Student: What is the target, and where does the binder sit?

Tutor: It is a BadM/Rrf2 family transcriptional regulator from Serpentinicella, possibly just one domain. The site spans a helical face and neighboring strands and loops. All structures and binding outcomes here are computational predictions, and none is measured by experiment.

Student: The target sequence is: MSGIINLSEMVTLGLHSMVLIANKEKPLLSVKEIAFSTNSSEFHLSKVLQILVKKGFIKSVRGPKGGFTLAMEPENISFYDIYTALEGPVNIKKCPISCNNCAFQSCIFANVLEKLNDELIQFLQTQKLNEFLR

The starting minibinder, our first working design, is: GKEEDKKVKKLVEETYEEHPEDFDDDEANFMELVEEMAEEYRKENGIDAVLSDEEYYGALEEFMEEVEGEELSPKERSIKALQFIVKKLREKNQ

Here is the predicted structure of the unmutated complex.
């Protein structure tokens, strides 16, 4: 059941894929294996994986027995690193309408949106990939 | 145009002759191979424009929608995909 705060499909696929790849049951995981585990299309997953290759988190090996493996030690990869690789730099606005001259003496959101964003960022920054190894 | 499409086809066929095993139905291999050939084509033909990752994967998504339902071999798909990408590079270069 979805809530008010949702991570993008790209980030969700990226995080789950990285955890699957980091678990070392196999030397390589294929796009088909990851797509099955994440219930996602191979095309959209391939786009996510290729971005992660370009950013240096994983390596690809072509061929019938090919697939993906980590290119970095999992203790050096935070969820935040994966998030920014896929979404780009975080730009948190204090006000959803981006006004510089707010008509209100106090924020009608009581800064809750900023606080929730900060908490999510802190979670992503503290979660390292090695914490999800078997 | 027609001349550029022939140049693109020649590059893909030369790449296929060198590495036929790279032309399979894996979507990740396809995306990586087309990008490598696009970079090679761009350099050989003096195209200064470069597609960002967003532009490149977006263009591939458009391409896949255009060829939806066509039965293309991996080589044929790479030829058509690279022709589509080169067209995008030329449009950006203008």
């Amino acid at each position: 059941m979805s809530g008010i705060i949702n991570l993008s499909e790209m980030v969700t696929l990226g995080l789950h894929s990285m955890v699957l790849i980091a678990n070392k049951e196999k030397p390589l995981l294929s796009v088909k294996e990851i797509a099955f585990s994440t219930n996602s299309s191979e095309f959209h997953l391939s786009k996510v994986l290729q971005i992660l290759v370009k950013k240096g988190f994983i390596k690809s090996v072509r061929g019938p027995k090919g697939g993906f493996t980590l290119a970095m030690e999992p203790e050096n990869i935070s969820f935040y690193d994966i998030y920014t690789a896929l979404e780009g730099p975080v730009n948190i606005k204090k006000c959803p309408i981006s006004c510089n001259n707010c008509a209100f003496q106090s924020c009608i959101f009581a800064n809750v949106l900023e606080k929730l964003n900060d908490e999510l960022i802190q979670f992503l920054q503290t979660q390292k990939l090695n914490e999800f190894l078997r | 145009g027609k001349e550029e499409d022939k140049k693109v086809k020649k590059l893909v066929e030369e790449t296929y002759e060198e590495h036929p095993e790279d032309f399979d139905d894996d979507e990740a291999n396809f995306m990586e191979l087309v990008e490598e050939m696009a970079e090679e084509y761009r350099k050989e033909n003096g195209i200064d424009a470069v597609l960002s990752d967003e532009e490149y994967y977006g263009a591939l998504e458009e391409f896949m929608e255009e060829v939806e339902g066509e039965e293309l071999s991996p080589k044929e798909r790479s030829i058509k995909a690279l022709q589509f990408i080169v067209k995008k590079l030329r449009e950006k270069n203008q």

What does E61V do? In the binder's third helix, Glu61 rests against target Phe43.

Tutor: The calculation strongly disfavors it. No reliable complex emerges, so a short, branched hydrophobic residue seems a poor fit, even beside an aromatic ring.

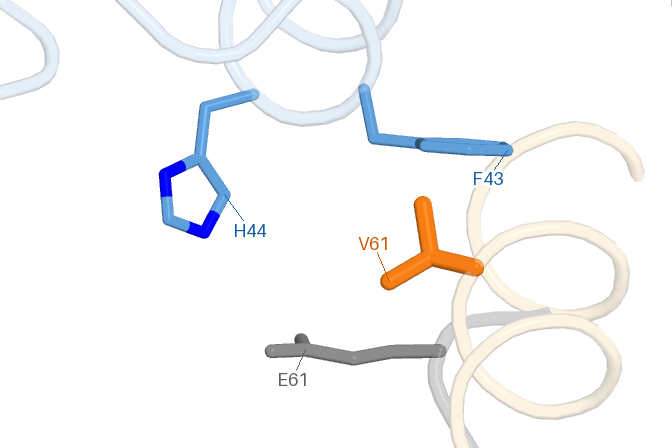
E61V near target Phe43 and His44, with the old side chain gray, the new one orange and target residues blue. Throughout, dashed lines are the polar contacts of just the one model drawn; the text counts only contacts that most of the models share.

Student: And E61K, reversing the charge at that Phe43 contact?

Tutor: Computed binding is about unchanged, so we keep glutamate. Lysine still meets target Phe43, and binder Leu60 joins it, while binder Glu27 loses its contacts. Negative charge appears dispensable here.

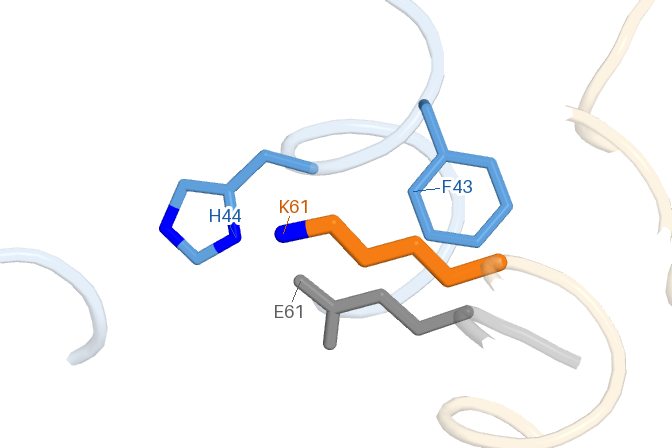
E61K beside target Phe43 and His44.

Student: Binder Asp53, in the same helix, forms a salt bridge with target Lys54. What about D53F?

Tutor: The prediction hardly moves, and aspartate stays. The ring lies against target Ile51 and Lys54, perhaps offsetting the loss of the bridge and of binder Tyr57's hydrogen bond to Lys54.

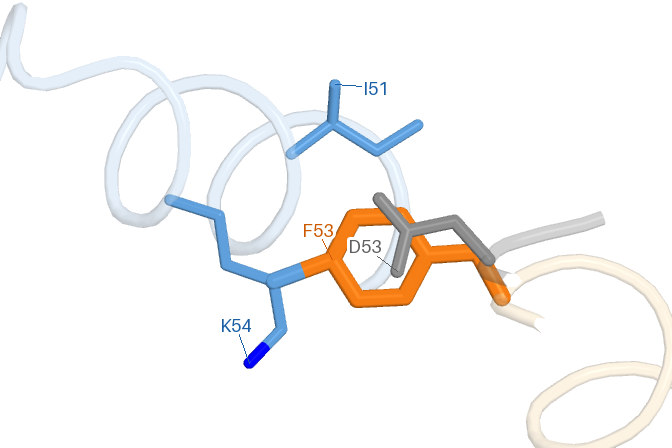
D53F with target Ile51 and Lys54.

Student: Ala28, in the binder's second helix, touches target Ser46 and Phe68, and its backbone hydrogen-bonds to Ser46 and Gln50. How does A28R fare?

Tutor: Computed binding drops sharply, with no dependable placement. Arginine is probably too bulky where the backbone approaches the target so closely.

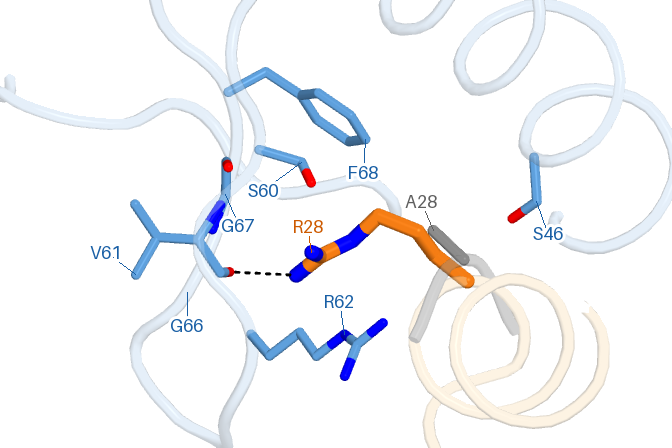
A28R among target residues including Ser46, Arg62 and Phe68.

Student: Binder Glu35, along that helix, pairs with target Lys54. What happens with E35K?

Tutor: It is heavily disfavored by the calculation, which finds no convincing pose. An attraction has likely become a repulsion between lysines.

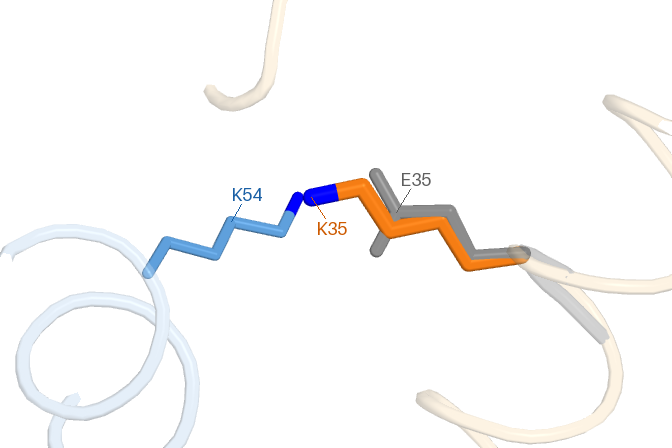
E35K overlaid on the working design's pose, near target Lys54.

Student: Binder Glu27 begins that helix, against target Glu42 and Phe43. What about E27K?

Tutor: Computed binding goes far down, and the placement becomes uncertain. Lysine might seem a natural partner for target Glu42, so the contacts leave this unexplained.

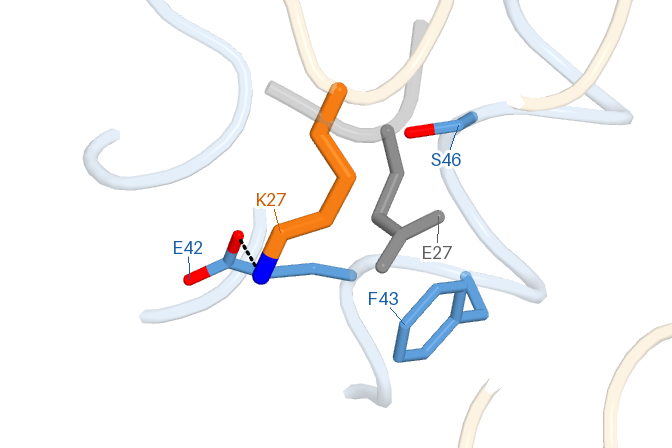
E27K near target Glu42, Phe43 and Ser46.

Student: Could E61M change binder Glu61's contact with target Phe43?

Tutor: The calculation strongly disfavors this mutant and cannot dock it reliably. Methionine is long like glutamate and lysine, which suggests that a charged or polar tip matters too.

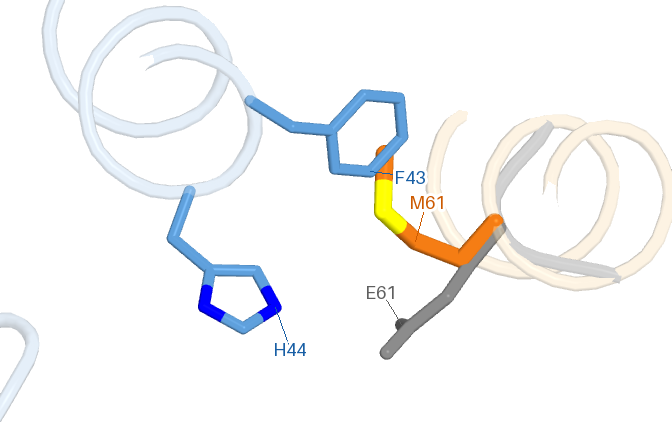
E61M overlaid on the working design's pose, beside target Phe43 and His44.

Student: What does E27P do where binder Glu27 meets target Glu42 and Phe43?

Tutor: Computed binding goes up, making this the working design. Proline keeps both contacts, binder Asp26 now reaches target Val31, and binder Glu61 bridges to target Lys47. Proline often suits a helix's first turn and may steady this one.

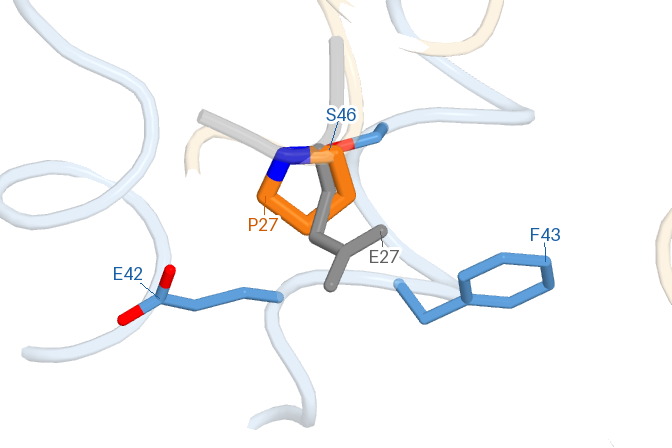
E27P with target Glu42, Phe43 and Ser46.

Student: Asp22, in a binder loop, lies against target Arg62 and forms a salt bridge with it. And D22K?

Tutor: Computed binding falls steeply, leaving no trustworthy pose. Lysine removes the bridge and presumably repels the arginine.

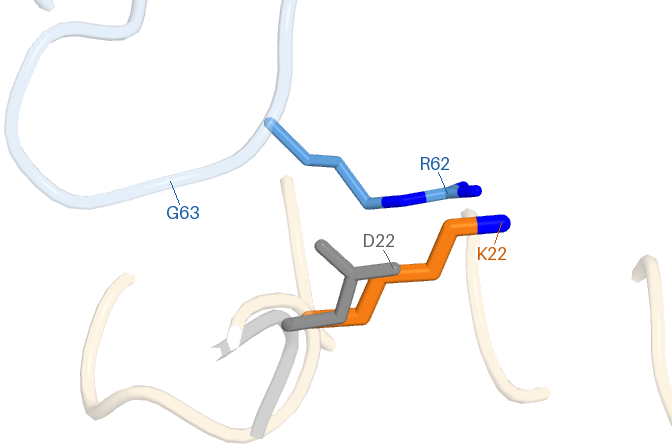
D22K overlaid on the working design's pose, near target Arg62 and Gly63.

Student: In that loop, binder Asp26 touches target Val31. How does D26M compare?

Tutor: It is strongly disfavored by the calculation. Methionine leaves Val31 and only grazes target Gly63, although binder Glu32 gains packing against target Arg62. Aspartate may cap the following helix, which methionine does poorly.

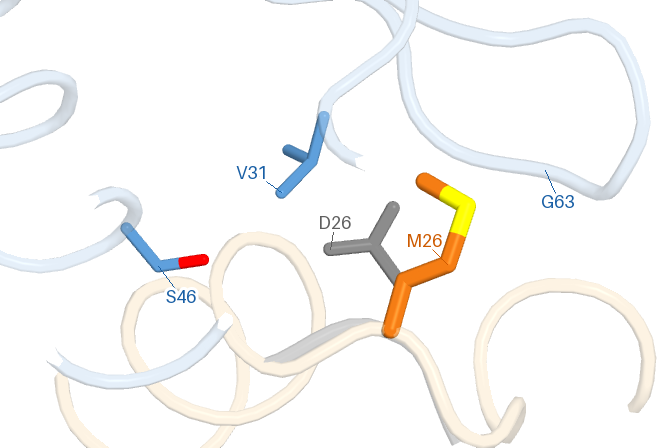
D26M near target Val31, Ser46 and Gly63.

Student: Leu33, in the binder's second helix, just brushes target Arg62. What about L33K?

Tutor: There is a large fall in computed binding. Lysine puts positive charge close to Arg62, a likely repulsion, and binder Asp22, Asp26 and Ala28 each lose packing contacts.

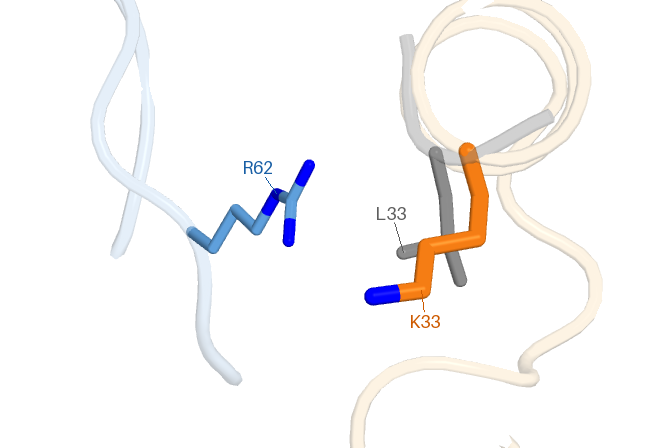
L33K beside target Arg62.

Student: Binder Glu61 currently contacts both target Phe43 and Lys47. What does E61A do?

Tutor: Computed binding goes down sharply. Alanine scarcely reaches Phe43 and cannot bridge to Lys47, and binder Asp26 leaves target Val31. Together, these substitutions suggest that position 61 needs both length and polarity.

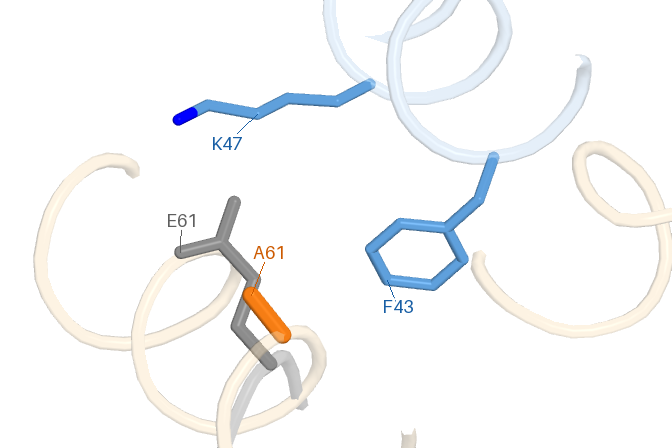
E61A with target Phe43 and Lys47.

Student: And E35D, shortening the binder's Glu35, which pairs with target Lys54?

Tutor: The calculation disfavors it. The salt bridge survives, but binder Asp26 loses target Val31. The shorter reach may shift the binder, or aspartate may suit the helix less well.

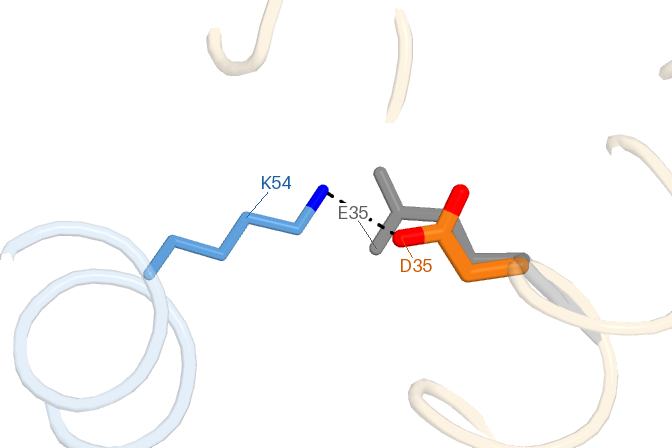
E35D beside target Lys54.

Student: Met64, in the binder's third helix, leans on target Phe43. What about M64W?

Tutor: Computed binding stays roughly level, so methionine remains. Tryptophan holds the Phe43 contact, while binder Asp26 slips off target Val31. There seems to be room for bulk, but no reward.

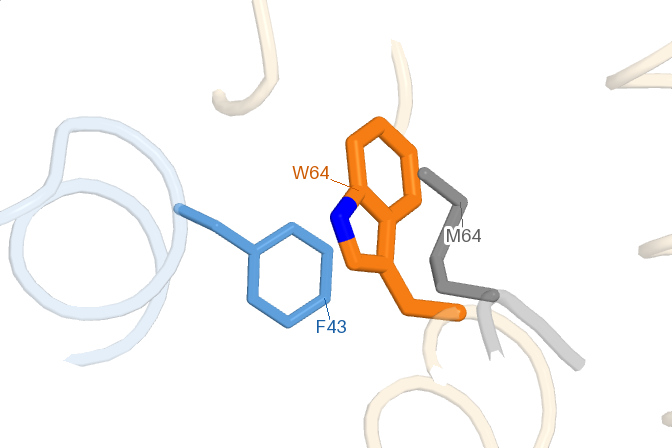
M64W beside target Phe43.

Student: Asn29, in the binder's second helix, sits against target Arg62. How does N29D fare?

Tutor: It is favored by the calculation and joins E27P in the working design. Aspartate retains the Arg62 contact and hydrogen-bonds to the backbone of target Gly63. Binder Glu32 and Leu33 also settle against Arg62. The new bond and added negative charge plausibly secure this loop of the target.

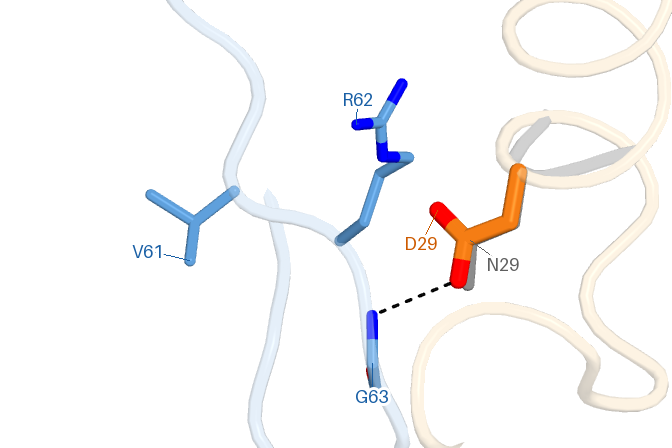
N29D with target Val61, Arg62 and Gly63.

Student: Tyr56, in the binder's third helix, makes no lasting contact with the target. What does Y56F do?

Tutor: Computed binding rises, and we carry the substitution forward. Phenylalanine makes no lasting contact either, but binder Glu32 gains a hydrogen bond to target Gln50. The effect is presumably indirect, perhaps through the binder's internal packing.

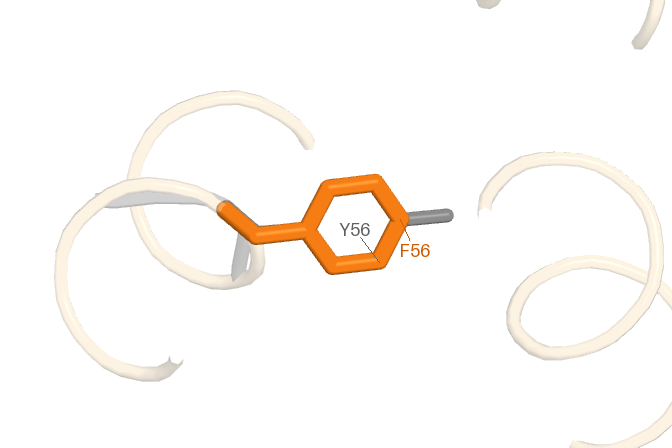
Y56F, with no target residue close enough to be drawn.

Student: Binder loop residue Asp24 lightly touches target Gly63 and Pro64. What about D24N?

Tutor: The calculation sees little difference, so aspartate stays. Asparagine keeps the same faint contacts, suggesting that the charge matters little.

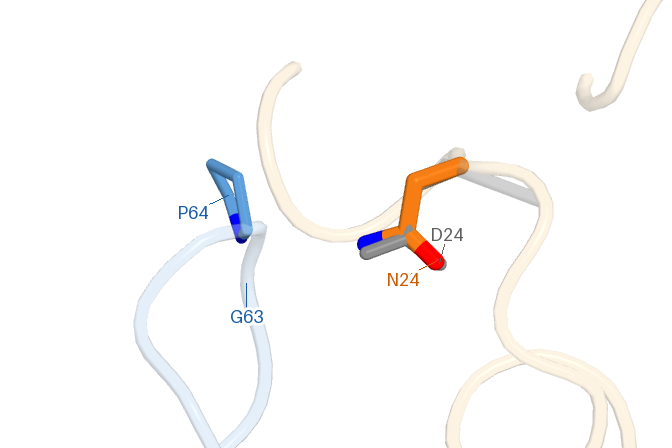
D24N near target Gly63 and Pro64.

Student: And D24V, at that same light contact with target Gly63 and Pro64?

Tutor: Computed binding goes far down. Valine has no steady contact, binder Asp22 and Leu33 lose packing against target Arg62, and binder Asp26 leaves target Val31. New contacts from binder Phe30 to target Phe43 and binder Glu61 to target His44 do not compensate. Valine may distort a loop shape that aspartate and asparagine both allow.

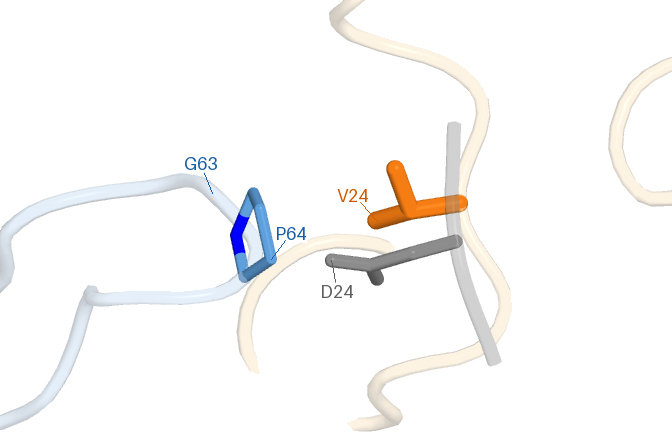
D24V near target Gly63 and Pro64.

Student: Which design is best overall?

Tutor: E27P/N29D/Y56F, which the calculation strongly favors over the start, with a confidently predicted interface.

Its sequence is: GKEEDKKVKKLVEETYEEHPEDFDDDPADFMELVEEMAEEYRKENGIDAVLSDEEFYGALEEFMEEVEGEELSPKERSIKALQFIVKKLREKNQ

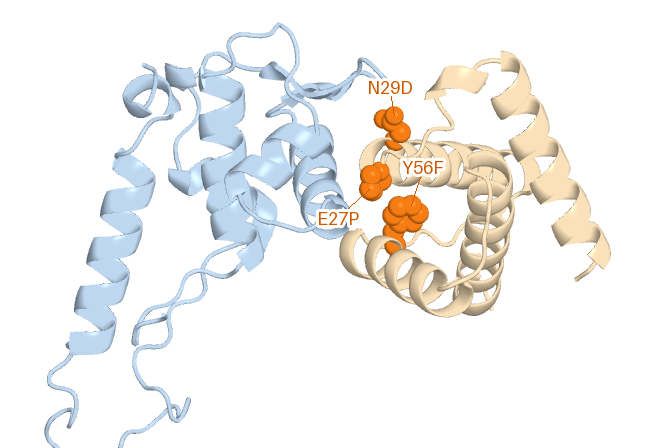
The final complex, with the target pale blue, the binder pale orange and side chains that differ from the start as orange spheres.

Student: So what does this target want from a binder?

Tutor: The predictions favor acidic side chains around its positive residues. Binder Asp22, Asp29, Glu32 and Glu36 surround target Arg62, with Leu33 alongside. Target Lys54 pairs with binder Glu35, where glutamate beats aspartate, and with Asp53, which can give way to phenylalanine.

Target Phe43 gathers binder Pro27, Met31, Glu61 and Met64, with proline preferred at 27 and a long, charged side chain at 61. Small binder Ala28 lets the backbone approach target Ser46 and Gln50, while binder Tyr57 covers target Lys47, Gln50 and Ile51. The calculation also favors aspartate at binder position 26, aspartate or asparagine at 24, and phenylalanine at 56.

On the binder, the predictions argue against lysine at 22, 27, 33 or 35, arginine's bulk at 28, valine at 24, methionine at 26, and alanine, valine or methionine at 61.